Mutating an antibody Fv against a Pseudonocardiaceae SH3 domain-containing protein

A phenylalanine, following a proline in a loop, is the most distinctive residue of the site on this target, an SH3 domain-containing protein from Pseudonocardiaceae. Nearby lie several histidines, a lysine and arginines. All structures here were computed, and every verdict on binding rests on a prediction about the interface, not on a measurement.

Target sequence: MESSRIFAALGTVAAVLTWVNPPVAVAEPAGKEVPAAAACRQHAHSAKDPFNNGYPSKGSVPVRSAGPYADCRIDGYIDDSTRLHYHCYTTNDHGNTWTWVRVVGENIAGWVWDNNLKGNGSAVRC

Starting Fv: VH: QVQLLESGAELARPGASVKLSCKASGYTFTKSVLQWVRQRPGQGLEWIGAINPRTGKTRYSQKFKGKATLTADTSSSTASMQLSSLASEDSAVYYCARLEGYKDYWGQGTSVTVSS VL: DIQMTQSPSSLSASLGGKVTITCKANQDIENEVAWYQHKPGKGPRLLIYYASSLGSGISSRFSGSGSGRDYSFSISNLEPEDAATYYCLQEEDAPWTFGGGTKLEIK

Predicted starting complex, target first:
Amino acid sequence: MESSRIFAALGTVAAVLTWVNPPVAVAEPAGKEVPAAAACRQHAHSAKDPFNNGYPSKGSVPVRSAGPYADCRIDGYIDDSTRLHYHCYTTNDHGNTWTWVRVVGENIAGWVWDNNLKGNGSAVRC
Amino acid sequence: QVQLLESGAELARPGASVKLSCKASGYTFTKSVLQWVRQRPGQGLEWIGAINPRTGKTRYSQKFKGKATLTADTSSSTASMQLSSLASEDSAVYYCARLEGYKDYWGQGTSVTVSS
Amino acid sequence: DIQMTQSPSSLSASLGGKVTITCKANQDIENEVAWYQHKPGKGPRLLIYYASSLGSGISSRFSGSGSGRDYSFSISNLEPEDAATYYCLQEEDAPWTFGGGTKLEIK
């Protein structure tokens, strides 16, 4: 279940108040070409960063537990007040770095694109 | 292959300072954090702290704040720990390590003996 | 800071037997616990990480389990080389902290 706030996707403030939609996600890198094996796939994420405290750098950041790719299902949204514990970062097949985060105080974990994290994510490679 | 080579044994008097070094090889020094752990004779393992060599940022266990100072020199791929105001309870073996979960890398340990 | 209470502090066991060691955290550590073997004159050796995953090159005679605040580590089919001190380490939040250790003697 997603733990983030939901925002309207339609054009007016009044429509936002009466229709619940997922928040407009911040930009993430699109893939150019993906190997035939799949766009979304999991990476290892067990390494630990002793500098693990972090925050998103933007107000509506997707979290994707299935893999470090923009094609992976969004499991929730977090904002710049959401405290995170970082595990480690990985580089996906498109050359972009993503950090596995766990949301402090909630059972939500997954990949976040490093440019959407304060300090550009974890300093420890997975 | 990753190696962490620690400096040699130290003998010091109470009140002195020593600087221990840990030279890293076999990986890009700035792409992993280094951590320090000690064991006093007859005691358990204690986590001292960590340093990010790229940024110089440090984190310490509360017990070691003011006792240990971690630094890193990227030009020599060497992390260092200075221990100040030495006392007999600082006699221990000190390890540097990369504690990465699936596979850890440990130095061989540096013995520090503080005697009056 | 997260505190780890490890028990027992020592134990003796026979060759071929099984032992179990426990660690309890003072808060939920979400499986962020590792188990180490330490012998005099050598650096610590990682056995188990993330509560139950085997470290690189580690025998399946070693195992870990648990969740929340309560974690266990076991060695089956004890061998003479298993005589050592064993430690848990929480890696949920810095400062990282070790348990007090368990000295295992093989009779």

HC and LC mark the antibody's heavy and light chains, each numbered sequentially, and residues without either label belong to the target. At the start, the HC gathered around P50 and F51, while LC glutamates paired with K48 and R102. Each candidate was made from the best design so far and compared with it.

The first candidate combined HC I51F + LC D93N. The isoleucine had only grazed the target's F51, and the aspartate had rested on H85. Predicted affinity was essentially unchanged, so neither mutation was kept. The asparagine formed a hydrogen bond to H85, while the new phenylalanine found no lasting contact.

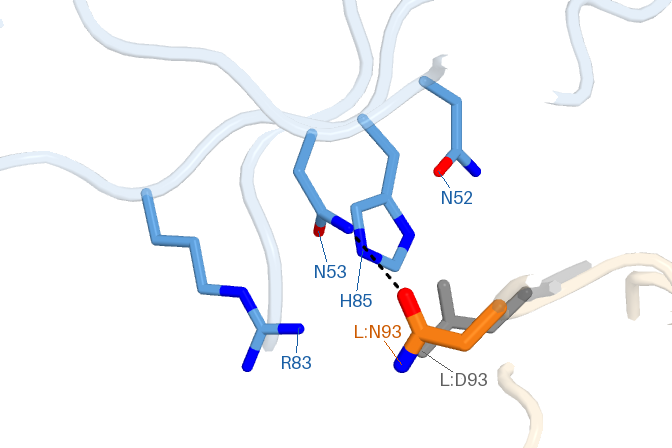
LC D93N near N52, N53, R83 and H85, with the old side chain gray, the new one orange and target residues blue. Throughout, dashed lines are the polar contacts of just the one model drawn; a bond that most other predictions lack is treated as absent in the text.

HC K57L replaced a CDR-H2 lysine that lay against F51. It came out level in the prediction and was set aside. Leucine packed on the same ring, suggesting that the lysine's hydrocarbon stem had already supplied what this contact needed.

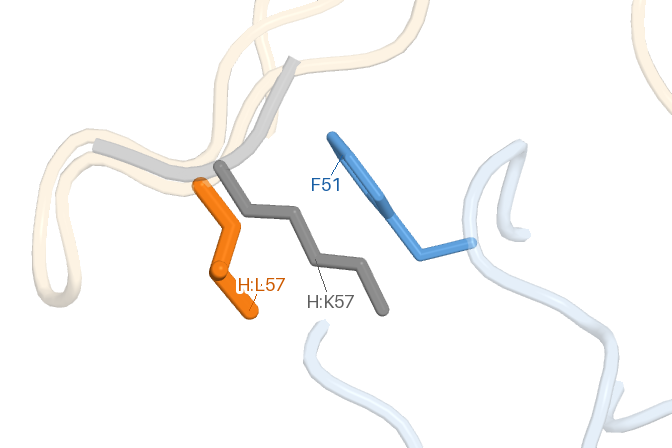
HC K57L beside F51.

LC D93T + W96V changed the CDR-L3 aspartate on H85 and the tryptophan that covered K48, D49 and P50. The calculation disfavored the pair, which was dropped. The model could not place this antibody with confidence. Losing a broad aromatic surface is a plausible cause, although the two mutations were not tested separately.

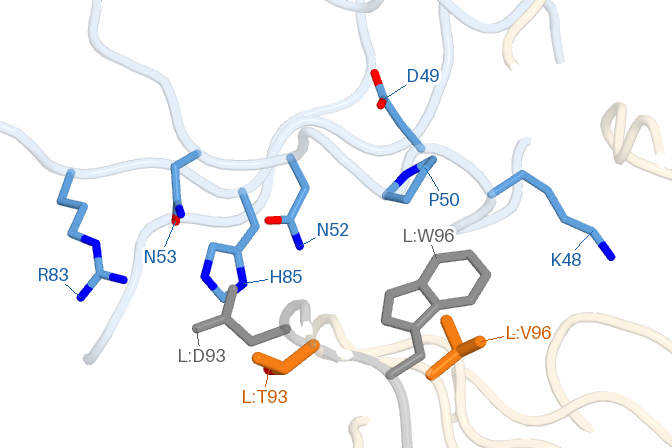
LC D93T + W96V with K48, D49, P50, N52, N53, R83 and H85.

HC T58K altered a threonine at the fringe of F51. The model saw no real difference, and the threonine stayed. Lysine likewise only brushed the ring, so its length and charge apparently had little to act on.

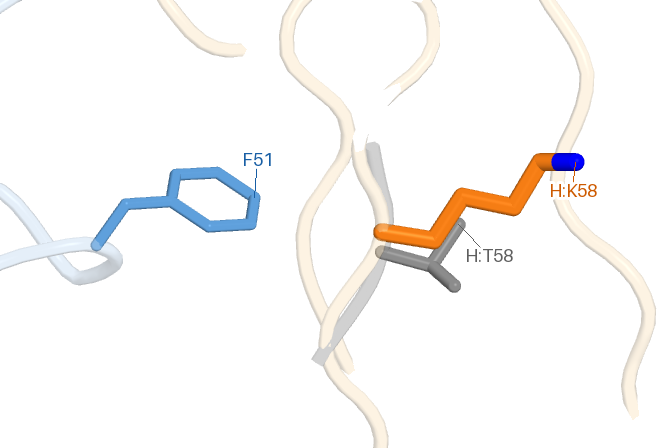
HC T58K near F51.

HC A50M lengthened an alanine that sat against both P50 and F51. This candidate was far less likely to bind, by the model, and was discarded. No reliable binding arrangement emerged. The alanine probably leaves just enough space for the two target rings, which methionine would crowd.

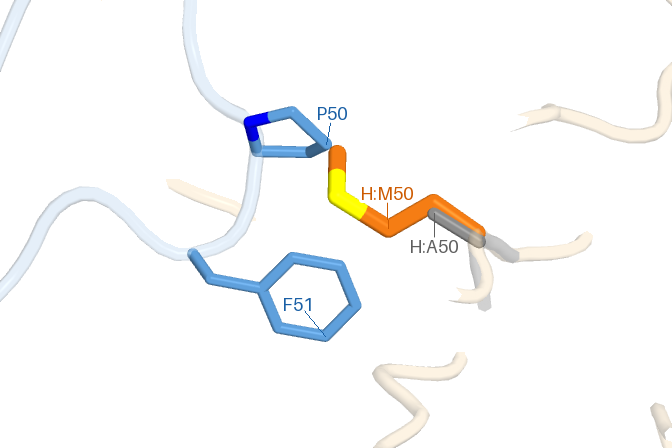
HC A50M with P50 and F51, the two designs superimposed.

LC E32Q neutralized a CDR-L1 glutamate that had a salt bridge to K48 and a hydrogen bond to H87. It was expected to leave affinity about the same and was not retained. Glutamine packed on A47 and H87, while LC E91 picked up a salt bridge to K48, perhaps compensating for the one lost.

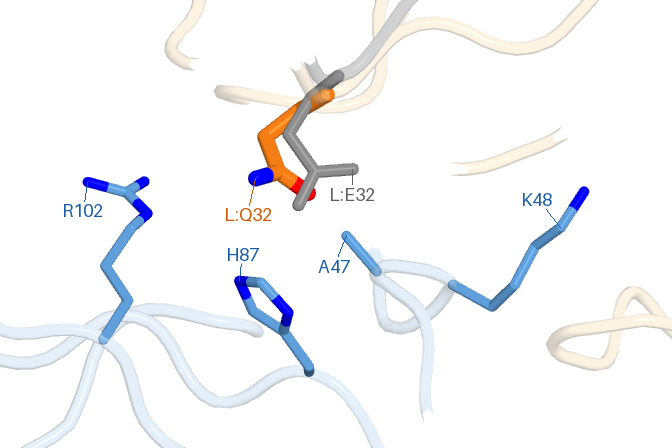
LC E32Q among A47, K48, H87 and R102.

HC G101T + LC W96F changed a CDR-H3 glycine with no persistent target contact, along with the tryptophan on K48, D49 and P50. The pair came out ahead in the prediction and became the best design so far. Threonine packed on A44, H45 and C126 and hydrogen-bonded to S46 and its backbone. Phenylalanine still covered K48 and P50. Elsewhere, HC E100 reached R125, HC Y102 met A44, and LC E91 paired with K48. A small, branched hydroxyl side chain seems well suited to engaging this loop while an aromatic ring remains at LC 96, but neither mutation can be credited alone.

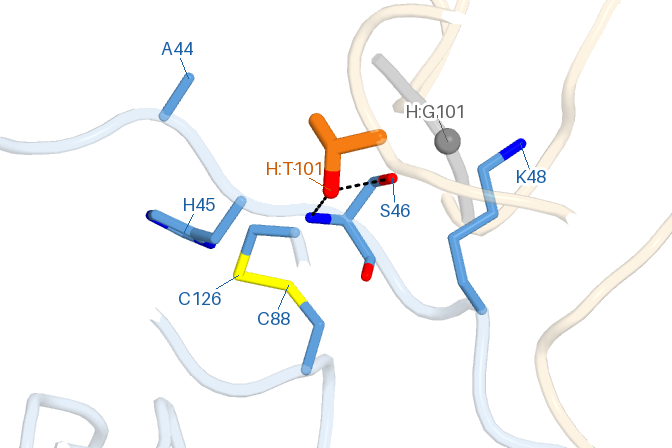
HC G101T with A44, H45, S46, K48, C88 and C126, the two designs superimposed.

HC K57Q returned to the lysine lying on F51. The calculation had no clear preference, so lysine remained. Glutamine packed there as leucine had, which suggests that this contact depends little on charge.

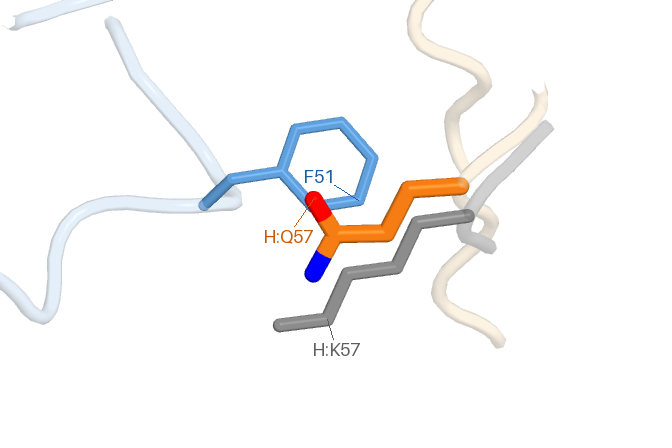
HC K57Q beside F51.

HC S32W enlarged a CDR-H1 serine that had scarcely reached A123. It was expected to reduce affinity and was not carried forward. Tryptophan packed on R125, but HC E100 lost its contact with that arginine and HC N52 left F51. New contacts elsewhere, including a salt bridge from HC D104 to K48, did not rescue it. The bulky ring may have displaced a better partner for R125.

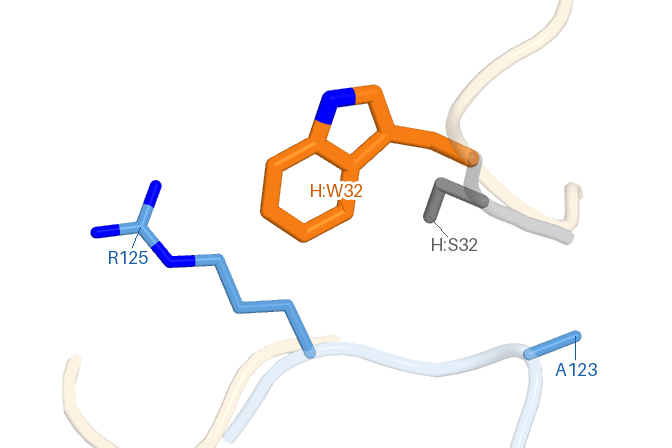
HC S32W near A123 and R125.

LC D93N was then tried alone, at an aspartate that by now only skimmed N52. The prediction hardly moved, and the mutation was left out. Asparagine lay loosely near N52 and H85, consistent with a peripheral position where the charge matters little.

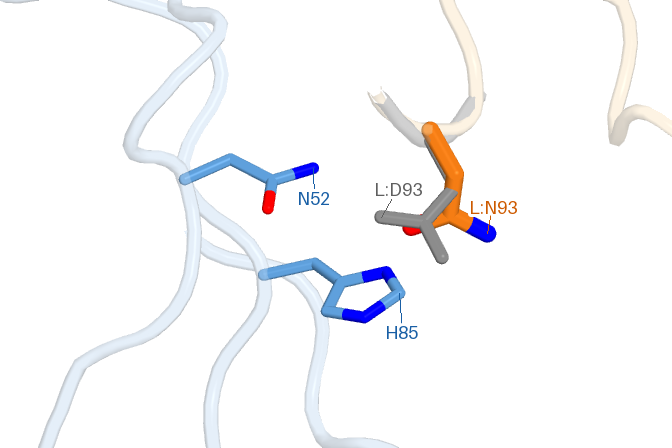
LC D93N near N52 and H85.

HC V33P replaced a valine that touched P50, F51, A123 and V124. It came out behind in the prediction, so valine stayed. Proline kept the other contacts but lost P50, and HC E100 came off R125, although LC Y50 gained H45. Valine probably spans this nonpolar patch better, and proline may also constrain the CDR-H1 backbone unhelpfully.

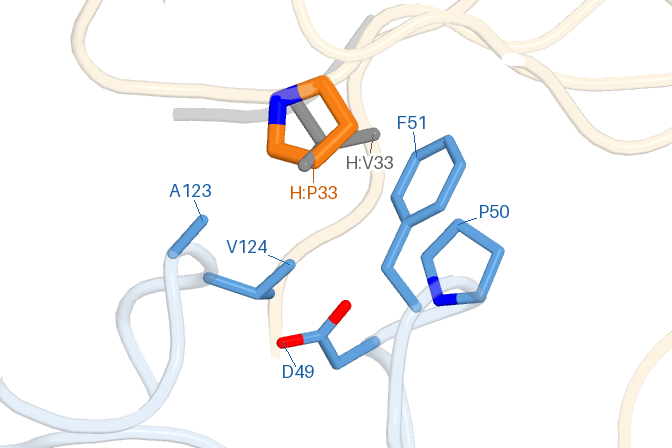
HC V33P with D49, P50, F51, A123 and V124.

HC S32T added a methyl group to the serine at the edge of A123. The calculation favored it, making this the best design so far. Threonine packed on R125 and hydrogen-bonded to its backbone, and HC E100 gained contact with C126. These changes apparently outweighed the loss of HC N52 on F51 and of a hydrogen bond from HC T101 to S46. Unlike tryptophan, threonine seems small enough to engage R125 without dislodging HC E100.

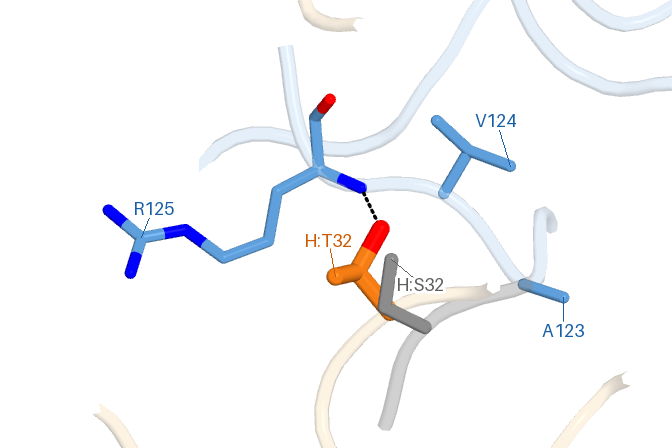
HC S32T with A123, V124 and R125.

HC D104S changed a CDR-H3 aspartate that had no stable contact with the target. The candidate was less likely to bind, by the model, and was dropped. Serine made no lasting contact either. However, HC E100 lost its backbone hydrogen bond to K48 and its packing on R125, and HC T101 traded packing on H45 for S46. The aspartate may therefore act indirectly, by holding the loop in shape.

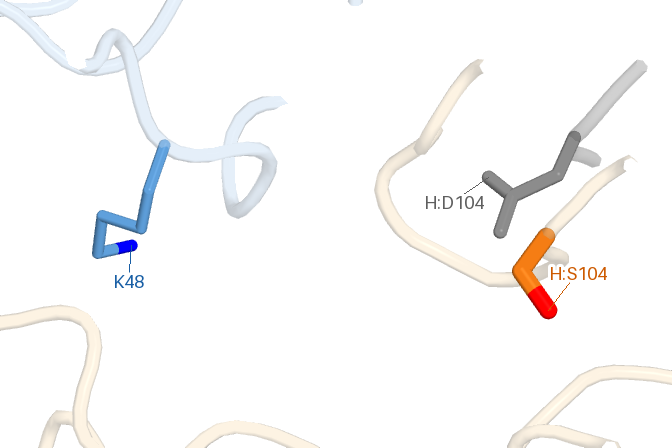
HC D104S and K48.

HC Y102E put an acid in place of the CDR-H3 tyrosine resting on A44. It was expected to enhance affinity and was carried forward. Glutamate still packed on A44, and LC D93 gained a hydrogen bond to N52. Negative charge may suit this rather basic site, but the contacts do not explain the gain.

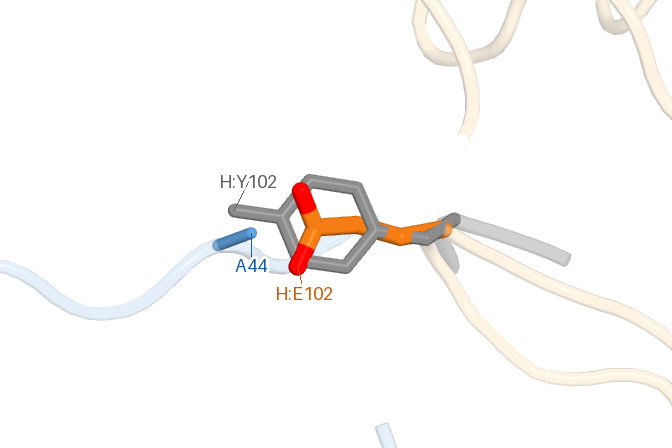
HC Y102E beside A44.

LC E32D shortened the glutamate that now packed on A47 and H87, with hydrogen bonds to the A47 backbone and to H87. It came out ahead in the prediction and was kept. Aspartate retained the packing and the H87 bond and formed a salt bridge to R102, as LC E30 lost its own. HC Q35 gained contacts with the K48 backbone and P50, and LC Y49 with S46, while HC A50 left F51 and LC D93 lost its bond to N52. Since glutamine had made little difference earlier, the benefit probably came from where the shorter side chain placed its charge.

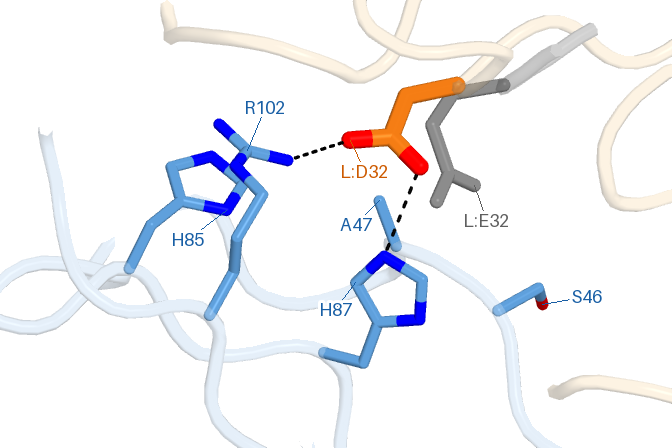
LC E32D among S46, A47, H85, H87 and R102.

That candidate was the best overall, carrying HC S32T + G101T + Y102E and LC E32D + W96F. It was far ahead of the starting Fv in the prediction, with a confidently modelled interface.

Final Fv: VH: QVQLLESGAELARPGASVKLSCKASGYTFTKTVLQWVRQRPGQGLEWIGAINPRTGKTRYSQKFKGKATLTADTSSSTASMQLSSLASEDSAVYYCARLETEKDYWGQGTSVTVSS VL: DIQMTQSPSSLSASLGGKVTITCKANQDIENDVAWYQHKPGKGPRLLIYYASSLGSGISSRFSGSGSGRDYSFSISNLEPEDAATYYCLQEEDAPFTFGGGTKLEIK

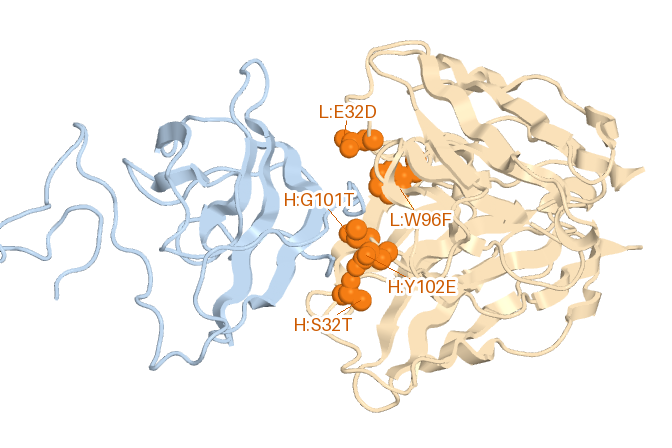
The whole final complex, with the target pale blue, the antibody pale orange and side chains differing from the start as orange spheres.

For this target, the predictions favor close nonpolar packing around P50 and F51, with valine at HC 33, a small residue at HC 50 and probably an aromatic ring at LC 96. They favor compact hydroxyl side chains at HC 32, against the R125 backbone, and at HC 101, between the A44 to S46 stretch and C126, though the latter was only tested in a pair. Acids meet the basic residues in the final model: HC E100 on R125, LC E91 on K48, and LC D32 and E92 on R102. Glutamate is also preferred to tyrosine at HC 102, while the changes tried at HC 57, HC 58 and, on its own, LC 93 made little difference. The calculations argue against bulk at HC 32 or HC 50, proline at HC 33, the LC D93T + W96V pair, and giving up HC D104 just because it makes no steady contact with the target.